Client: My target is a lipocalin-like domain-containing protein from Dyadobacter, and my binder is a nanobody.

Target sequence: MKVRTLRVAFITIFAGACGHDKECVPPPLADQIIGNWNAELVSEHSTPQEITFEKNGDFKESRGLLFGTYLKSEDYWKVENDSLYVEGELSNGTQVKYQFSIMSRSCNEILFDLEGADTLKLIKK

Starting design: QVQLVESGGGLVQVGGSLRLSCVVSGSIFSLSLMGWYRQAPGKRREMVADIITKSQIKYAGSVKGRFTISRDNAKKTSYLQMNNVKPEDTGVYYCRLFYDDDYWGQGTQVTVSS

This is the structural model for those sequences.
Amino acid sequence: MKVRTLRVAFITIFAGACGHDKECVPPPLADQIIGNWNAELVSEHSTPQEITFEKNGDFKESRGLLFGTYLKSEDYWKVENDSLYVEGELSNGTQVKYQFSIMSRSCNEILFDLEGADTLKLIKK
Amino acid sequence: QVQLVESGGGLVQVGGSLRLSCVVSGSIFSLSLMGWYRQAPGKRREMVADIITKSQIKYAGSVKGRFTISRDNAKKTSYLQMNNVKPEDTGVYYCRLFYDDDYWGQGTQVTVSS
């Protein structure tokens, strides 16, 4: 068994596709989520919309993907234990609290499970 | 255009069961508020049940424990399972969807007979 030769071949084989095989380690979710994203509901095949997570905990959506077209109160987000919590009020006054669980996460894309209802796909702008 | 198509209404014996369905097209369904309302002759339309997610369900007190609202987001369908029906459950049952606007079905008649 040629351990040194195998180690070199292992590095060359697995590291040889550098550009797209290069692993990017995303920062903690709470830091990564801040900013602008193209968002869609995967099962709905929704038209991409802009969603913004602001550092101060504010949440904004360009066309009401999560809460509809009316924003009657401040929508708020926070991250705890690798879950994203978003809370707000639908335009009819109904209070809603969502817990989004990570399905997959890379530096430019996050997939969240919306309590089994759909998958939220975020692509970094 | 948003369409809500109700089905499953009809005649049911007191103490029996009936399942109403509402198929939705033309709107985002996954995070919508889906509801069932009913209107008896001479009475105002009243809420029966609302659902957003499995953890966010509301019932009118008069149906709690007897009726179950559920949804199948893959089929864009809301269900109302009506068990142990009573004469006061008689009325026209309307499906409601709220997302970007408020939408209603045409209604399906439920009649509870002795």
């Amino acid at each position: 068994m040629k351990v040194r030769t195998l180690r070199v071949a292992f590095i060359t084989i697995f590291a040889g596709a550098c550009g797209h095989d290069k692993e990017c380690v995303p920062p903690p979710l709470a830091d990564q989520i801040i900013g602008n994203w193209n968002a869609e509901l995967v099962s709905e095949h929704s038209t991409p919309q802009e969603i913004t997570f602001e550092k101060n905990g504010d949440f904004k959506e360009s066309r009401g993907l999560l809460f509809g077209t009316y924003l009657k109160s401040e929508d708020y987000w926070k991250v705890e234990n690798d879950s994203l919590y978003v809370e707000g009020e639908l335009s009819n006054g109904t209070q809603v609290k969502y817990q989004f669980s990570i399905m997959s996460r890379s530096c430019n894309e996050i997939l969240f499970d919306l309590e089994g209802a759909d998958t939220l796909k975020l692509i970094k702008k | 255009q948003v369409q809500l198509v109700e089905s499953g209404g009809g005649l049911v014996q007191v103490g029996g069961s009936l399942r109403l369905s509402c198929v939705v097209s033309g709107s985002i369904f996954s995070l919508s508020l889906m509801g069932w309302y009913r209107q008896a002759p001479g009475k105002r339309r009243e809420m029966v049940a609302d659902i957003i997610t499995k953890s966010q369900i509301k019932y009118a007190g008069s149906v709690k424990g007897r009726f179950t609202i559920s949804r199948d987001n893959a089929k864009k369908t809301s269900y109302l399972q009506m068990n142990n029906v009573k004469p006061e459950d008689t009325g026209v049952y309307y499906c409601r969807l709220f997302y970007d606007d408020d939408y209603w079905g045409q209604g399906t008649q439920v009649t509870v007979s002795s």

How does the design sit?

Consultant: All structures and binding outcomes here are computer predictions, not measurements. Numbering is sequential along each chain, with no antibody scheme.

In CDR1, the binder's Leu31 rests among the target's Leu41, Leu66, Tyr98 and Leu114, while Leu33 lies against Leu90 and Thr94. The target's Glu44 meets binder residues 28 to 30 and forms a salt bridge with framework Lys76. In CDR2, Thr53 and Ser55 hydrogen-bond to the target's Glu115. In CDR3, Phe98 covers target residues 90 to 92, and Tyr99 bonds to the backbone of Gly64 and Leu65.

Each mutant is compared with the template, the best design so far.

Client: Could Leu33 to Trp with Tyr99 to Trp give the binder a tighter hold?

Consultant: No, the predicted hold is looser. Trp33 keeps the target's Thr94 but loses Leu90, and Trp99 leans on Gly68 without the tyrosine's backbone bonds. The salt bridge to Glu44 also goes, so the larger rings may disturb the overall seating.

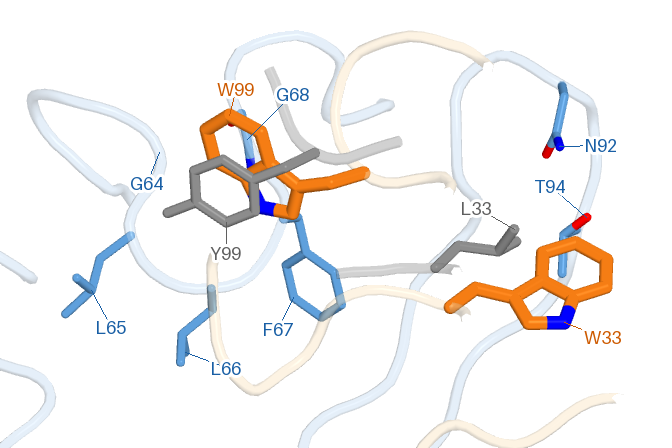
Leu33 to Trp and Tyr99 to Trp near the target's Thr94 and Gly68, with old side chains gray, new ones orange and target residues blue. Each close-up shows one of several predicted models, with close polar atoms joined by dashes; only those that persist from model to model count as bonds in the text.

Client: I need a binder at least as good as the template. Does Leu31 to Met with Phe98 to Tyr clear that bar?

Consultant: Yes, it is predicted to match it. Met31 keeps leucine's neighbours and adds a backbone bond to the target's Tyr98. The binder's new tyrosine preserves the ring packing and bonds to Ser91 and Asn92. The extra bonds bring no evident gain, perhaps because they replace bonds to water.

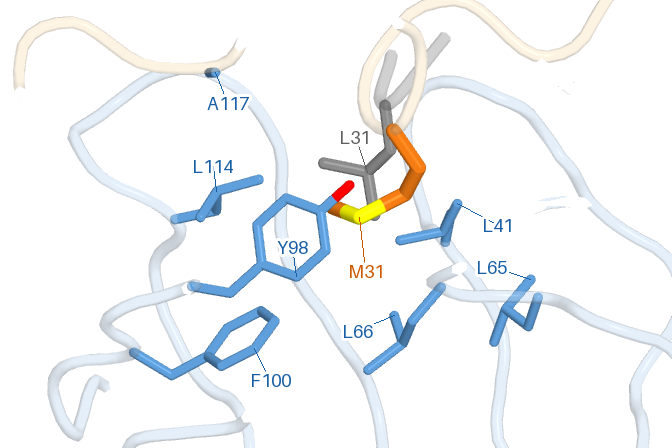
Leu31 to Met among the target's Leu41, Leu66, Tyr98 and Leu114.

Client: How would you categorise Leu31 to Trp with Phe98 to Met?

Consultant: Affinity-reducing, by prediction. Trp31 adds contact with the target's Phe67 and a bond to Leu66's backbone, but binder residues 28 to 30 lose part of their grip on Glu44. Met98 gives up Leu90. The bulky tryptophan may displace its own loop, though either replacement could be responsible.

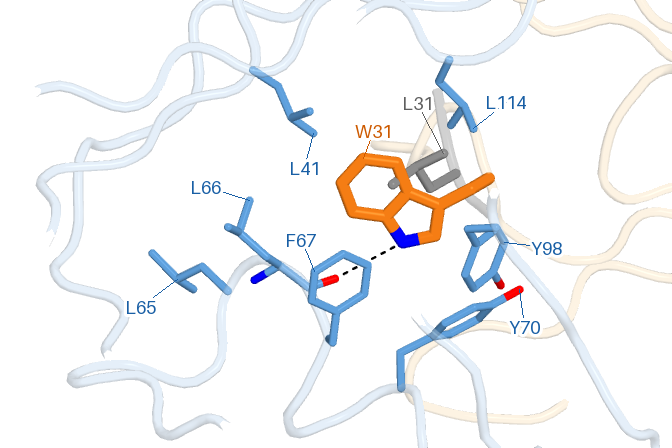
Leu31 to Trp beside the target's Leu41, Leu66, Phe67 and Tyr98.

Client: Is the mutant with Leu31 to Ile and Asp101 to Gly a stronger binder?

Consultant: Yes, it is predicted to be stronger, and it becomes the template. Ile31 touches the same hydrophobic target residues as leucine, and position 101 has no lasting contact before or after, so contacts don't explain the gain. Isoleucine's branching near the backbone may steady CDR1, or glycine may relax CDR3.

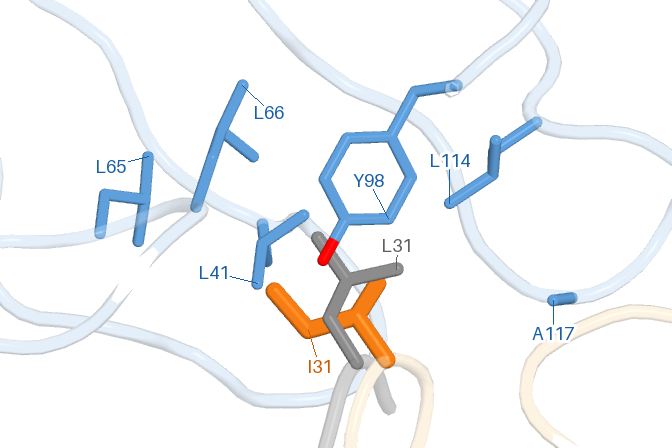
Leu31 to Ile among the target's Leu41, Leu66, Tyr98 and Leu114.

Client: Could Ile31 to Tyr with Ser55 to His tighten the hold?

Consultant: No, a much looser hold is predicted, with no reliable placement on the target. Ile31 occupied the hydrophobic patch and Ser55 bonded to the target's Glu115. Larger rings may not fit these sites, but there are no dependable new contacts to judge by.

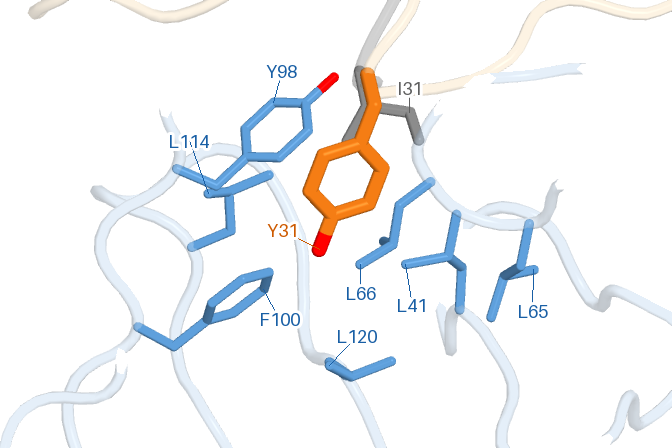
Ile31 to Tyr with the target's Leu41, Leu66, Tyr98 and Leu114.

Client: Does Phe98 to Tyr with Asp100 to Ala at least equal the template?

Consultant: Yes, the prediction puts them about level. The tyrosine keeps the target's Leu90 and Asn92 and hydrogen-bonds to Ser91. Position 100 merely trades a graze of Tyr70 for one of Gly68. Either ring seems acceptable at binder position 98.

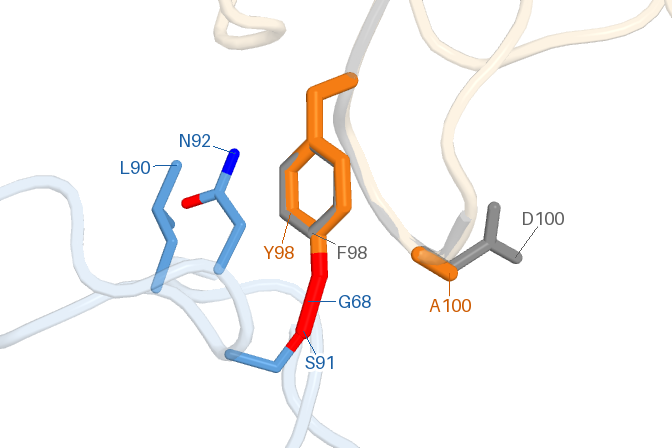
Phe98 to Tyr and Asp100 to Ala near the target's Gly68, Leu90, Ser91 and Asn92.

Client: Which category fits Phe29 to Lys with Leu33 to Tyr?

Consultant: Strongly affinity-reducing in the prediction, and the binding position becomes uncertain. Phe29 bonded to the target's Glu44 through its backbone, so a positive side chain need not help. Leu33 lay against Leu90 and Thr94, where tyrosine, like tryptophan, may be too bulky.

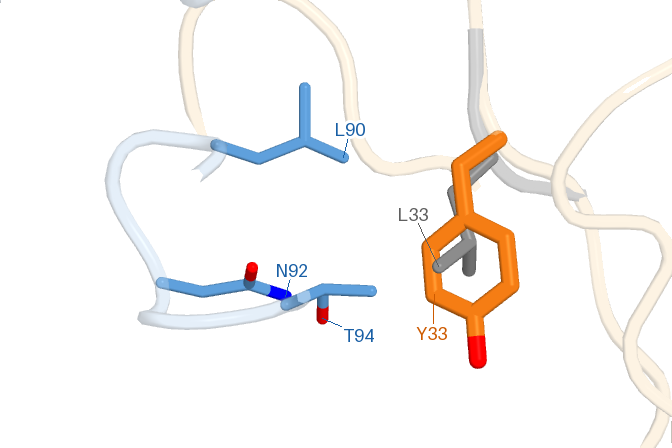
Leu33 to Tyr, overlaid on the template's pose, near the target's Leu90, Asn92 and Thr94.

Client: Does Arg96 to Leu with Asp100 to Trp make a stronger binder?

Consultant: No, it is predicted to be far weaker. Arg96's faint contact with the target's Asn92 disappears, and Trp100 only brushes Gly64, Thr69 and Tyr70. Such small contact changes hardly explain the drop. The original charged residues may help shape CDR3.

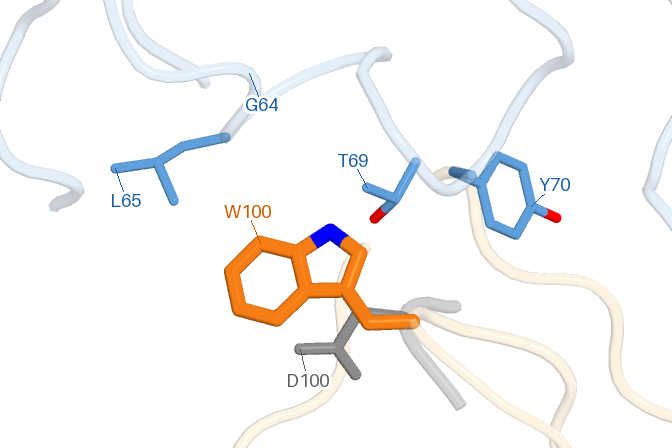
Asp100 to Trp near the target's Gly64, Thr69 and Tyr70.

Client: Might Ile28 to Val with Phe29 to Leu grip more tightly?

Consultant: No, the modelled grip is looser. Ile28 packed against the target's Leu41 and Glu44, whereas the shorter valine just skims Glu44. Leu29 loses the backbone bond to that glutamate. The original side chains probably help position this stretch of CDR1.

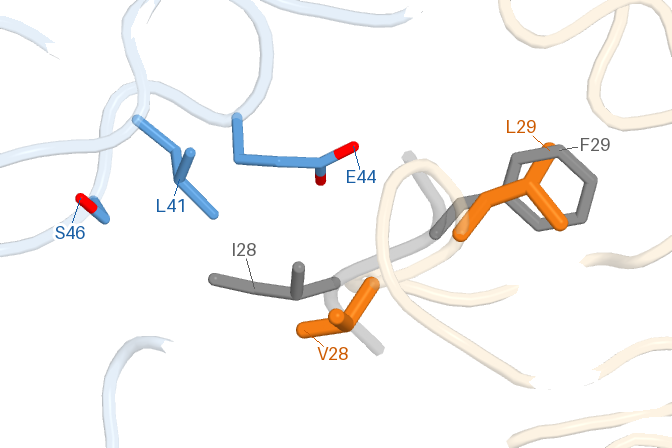
Ile28 to Val and Phe29 to Leu beside the target's Leu41, Glu44 and Ser46.

Client: Does Ile28 to Phe with Ser55 to Gly meet the template's standard?

Consultant: No, it is predicted to fall far short. Phe28 loses the target's Leu41 and scarcely reaches Glu44, and the binder's Lys76 loses its salt bridge. Gly55, lacking a hydroxyl, lets go of Glu115. Both acidic anchors are affected, which may explain the size of the loss.

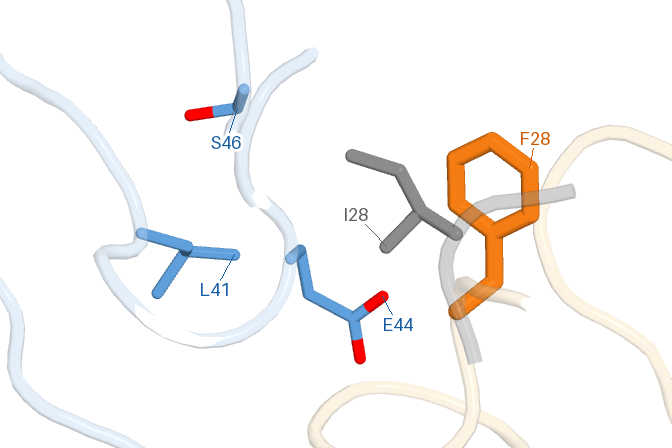
Ile28 to Phe near the target's Leu41, Glu44 and Ser46.

Client: How do you classify Arg96 to Asn with Tyr99 to Met?

Consultant: As affinity-reducing, in the model. Asn96 makes no stable contact where arginine grazed the target's Asn92. Tyr99 both packed against Leu65 and bonded to its backbone, while Met99 only brushes Thr69. Losing the ring and its hydroxyl is a plausible cause.

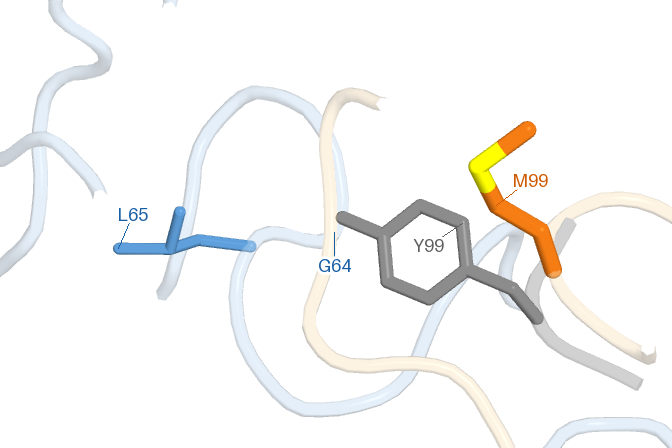
Tyr99 to Met near the target's Gly64 and Leu65.

Client: Is Ser30 to Trp with Thr53 to Tyr stronger than the template?

Consultant: No, it is computed to be far weaker, with no trustworthy bound arrangement. Ser30 engaged the target's Glu44 and Asp118, and Thr53 bonded to Glu115. Small hydroxyl side chains can sit close to carboxylates, where large rings would probably collide.

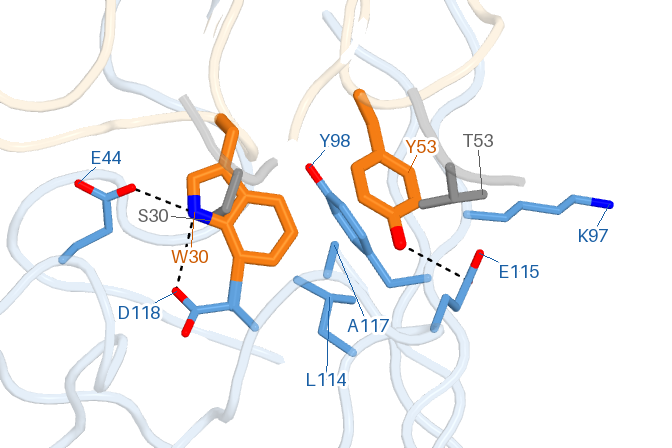
Ser30 to Trp and Thr53 to Tyr near the target's Glu44, Glu115 and Asp118.

Client: Could Leu33 to Pro with Lys58 to Asn give a tighter hold?

Consultant: Yes, a tighter hold is predicted, and this becomes the template, retaining Ile31 and Gly101. Pro33 keeps the target's Leu90 and exchanges Thr94 for Tyr70. The binder's Ile31 gains packing with Phe67 and a backbone bond to Tyr70, although Tyr99 loses its bond to Leu65. Asn58 lightly touches Thr94, where lysine had no regular partner. Compact, rigid proline may settle CDR1 against the target, but its contribution is not isolated.

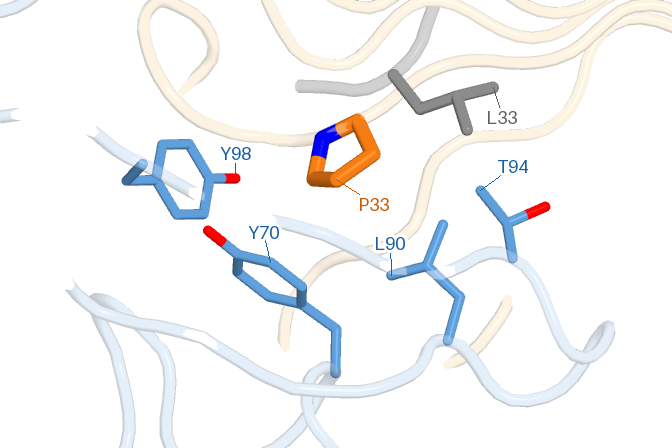
Leu33 to Pro among the target's Tyr70, Leu90, Thr94 and Tyr98.

Client: Does Tyr99 to Trp with Asp100 to Asn clear the bar?

Consultant: No, it is expected to fall well short. In this template, Tyr99's backbone bonds to the target's Thr69 and Asp100 packs against it. Both replacements make only glancing contacts, and CDR1 loses backbone bonds to Glu44 and Tyr70. A poor fit in CDR3 may unsettle the other loop.

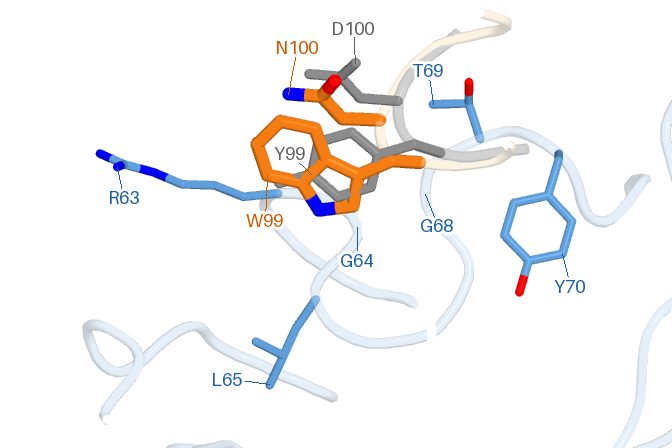
Tyr99 to Trp and Asp100 to Asn near the target's Arg63, Gly68, Thr69 and Tyr70.

Client: What category would you give Ile31 to Leu with Thr53 to Ser?

Consultant: Strongly affinity-reducing, as predicted. Leu31 leaves the target's Leu41, Phe67 and Tyr70 for Phe100 and Ala117. Ser53 loses Glu115 and bonds to Lys97's backbone instead, while binder residues 29 and 30 lose their bonds to Glu44. Even conservative replacements can apparently move a closely fitted loop.

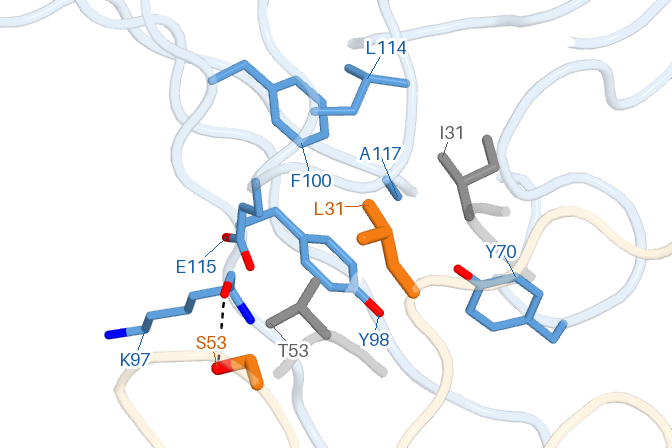
Ile31 to Leu and Thr53 to Ser near the target's Lys97, Tyr98, Phe100 and Glu115.

Client: Is Phe98 to Leu with Tyr99 to Ser a stronger binder?

Consultant: No, it is predicted to be weaker. Phe98 spanned the target's Tyr70, Leu90 and Asn92, but leucine reaches only Leu90. Ser99 loses the backbone bond to Thr69. As with methionine at position 98, a side chain without a ring seems to cover too little.

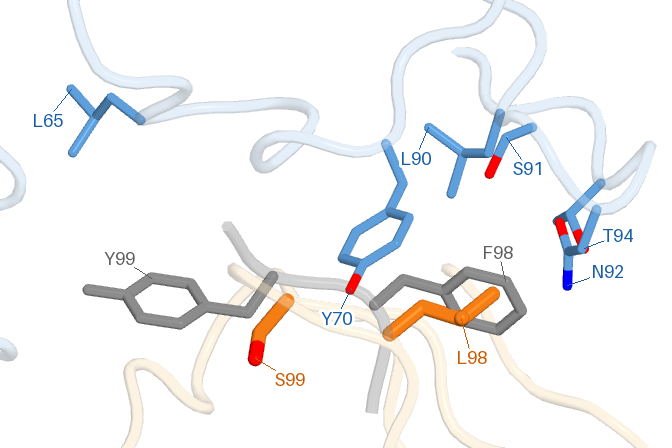
Phe98 to Leu and Tyr99 to Ser near the target's Tyr70, Leu90 and Asn92.

Client: Could Ile31 to Leu with Ser32 to Ala improve the hold?

Consultant: No, the predicted hold loosens and the binder shifts. Leu31 again moves toward the target's Phe100 and Ala117, Ala32 loses serine's slight touch on Tyr70, and CDR1's backbone bonds to Glu44 go. The same rearrangement in both leucine mutants suggests that isoleucine helps keep this template seated.

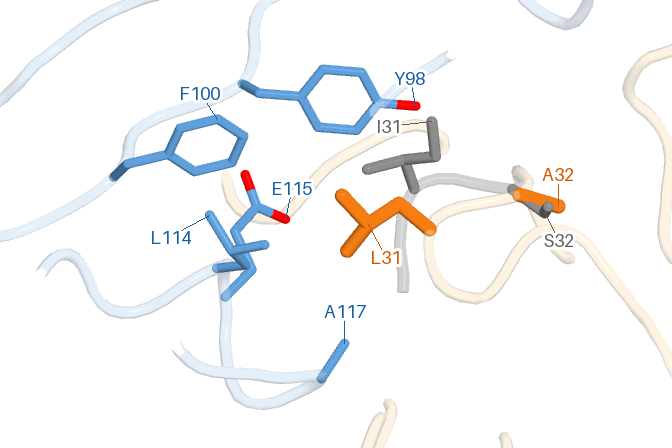
Ile31 to Leu and Ser32 to Ala, with the template overlaid on the mutant's pose, near the target's Tyr98, Phe100 and Ala117.

Client: Is Phe29 to Arg with Lys54 to Tyr at least as good as the template?

Consultant: No, the prediction leaves it far behind. Despite its positive charge, Arg29 only grazes the target's Glu44, and the backbone bonds from positions 29 and 30 disappear. Lys54 packed against Glu115 and bonded to its backbone, whereas Tyr54 rests on Ala117. Loop geometry seems to matter more here than charge alone.

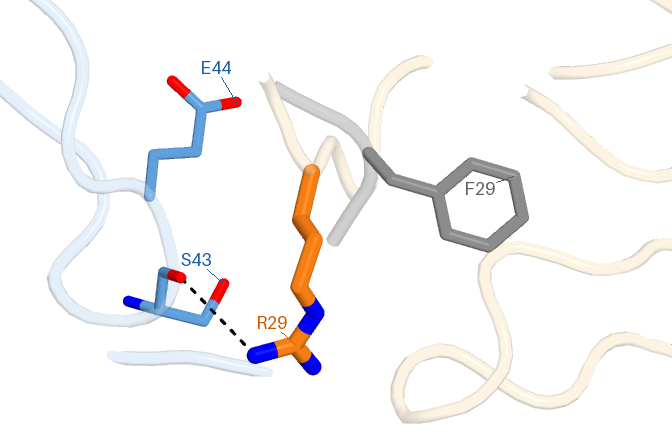
Phe29 to Arg near the target's Ser43 and Glu44, with the template overlaid on the mutant's pose.

Client: Which design is best overall?

Consultant: The one carrying Leu31 to Ile, Leu33 to Pro, Lys58 to Asn and Asp101 to Gly. It is predicted to bind far better than the start, with a confidently modelled interface.

Final design: QVQLVESGGGLVQVGGSLRLSCVVSGSIFSISPMGWYRQAPGKRREMVADIITKSQINYAGSVKGRFTISRDNAKKTSYLQMNNVKPEDTGVYYCRLFYDGDYWGQGTQVTVSS

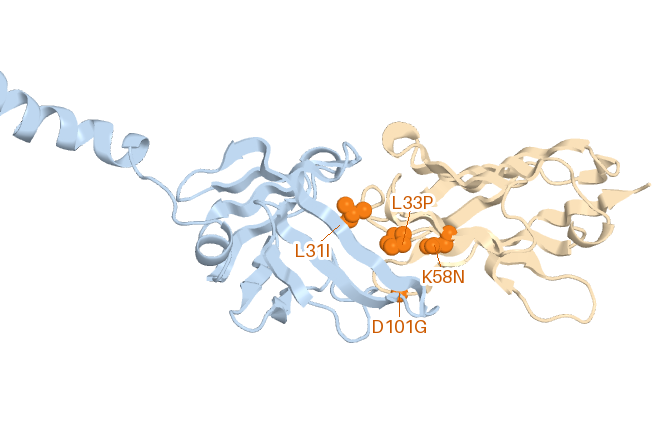
The final complex, with the target pale blue, the binder pale orange and side chains differing from the start as orange spheres.

Client: What does this target want from a binder?

Consultant: The predictions favor a hydrophobic centre flanked by polar anchors, though paired replacements leave individual roles inferred. At the centre, they favor isoleucine at binder position 31, against the target's Leu41, Phe67, Tyr98 and Leu114, and compact proline at 33, against Tyr70 and Leu90.

For the target's Glu44 and Asp118, they favor a small hydroxyl at Ser30, with Ile28, Phe29 and Lys76 supporting the hold on Glu44. For Glu115, they favor Thr53, Lys54 and Ser55. In CDR3, they favor phenylalanine or tyrosine at 98, over the target's Leu90 and Asn92, and tyrosine at 99, beside Thr69.

They argue against large rings at binder positions 28, 30, 31, 33 and 53 to 55, positive charge at 29, and replacing Arg96 or Tyr99. Above all, they favor keeping CDR1's backbone bonds to Glu44, since every mutant that loses one is predicted to bind more weakly.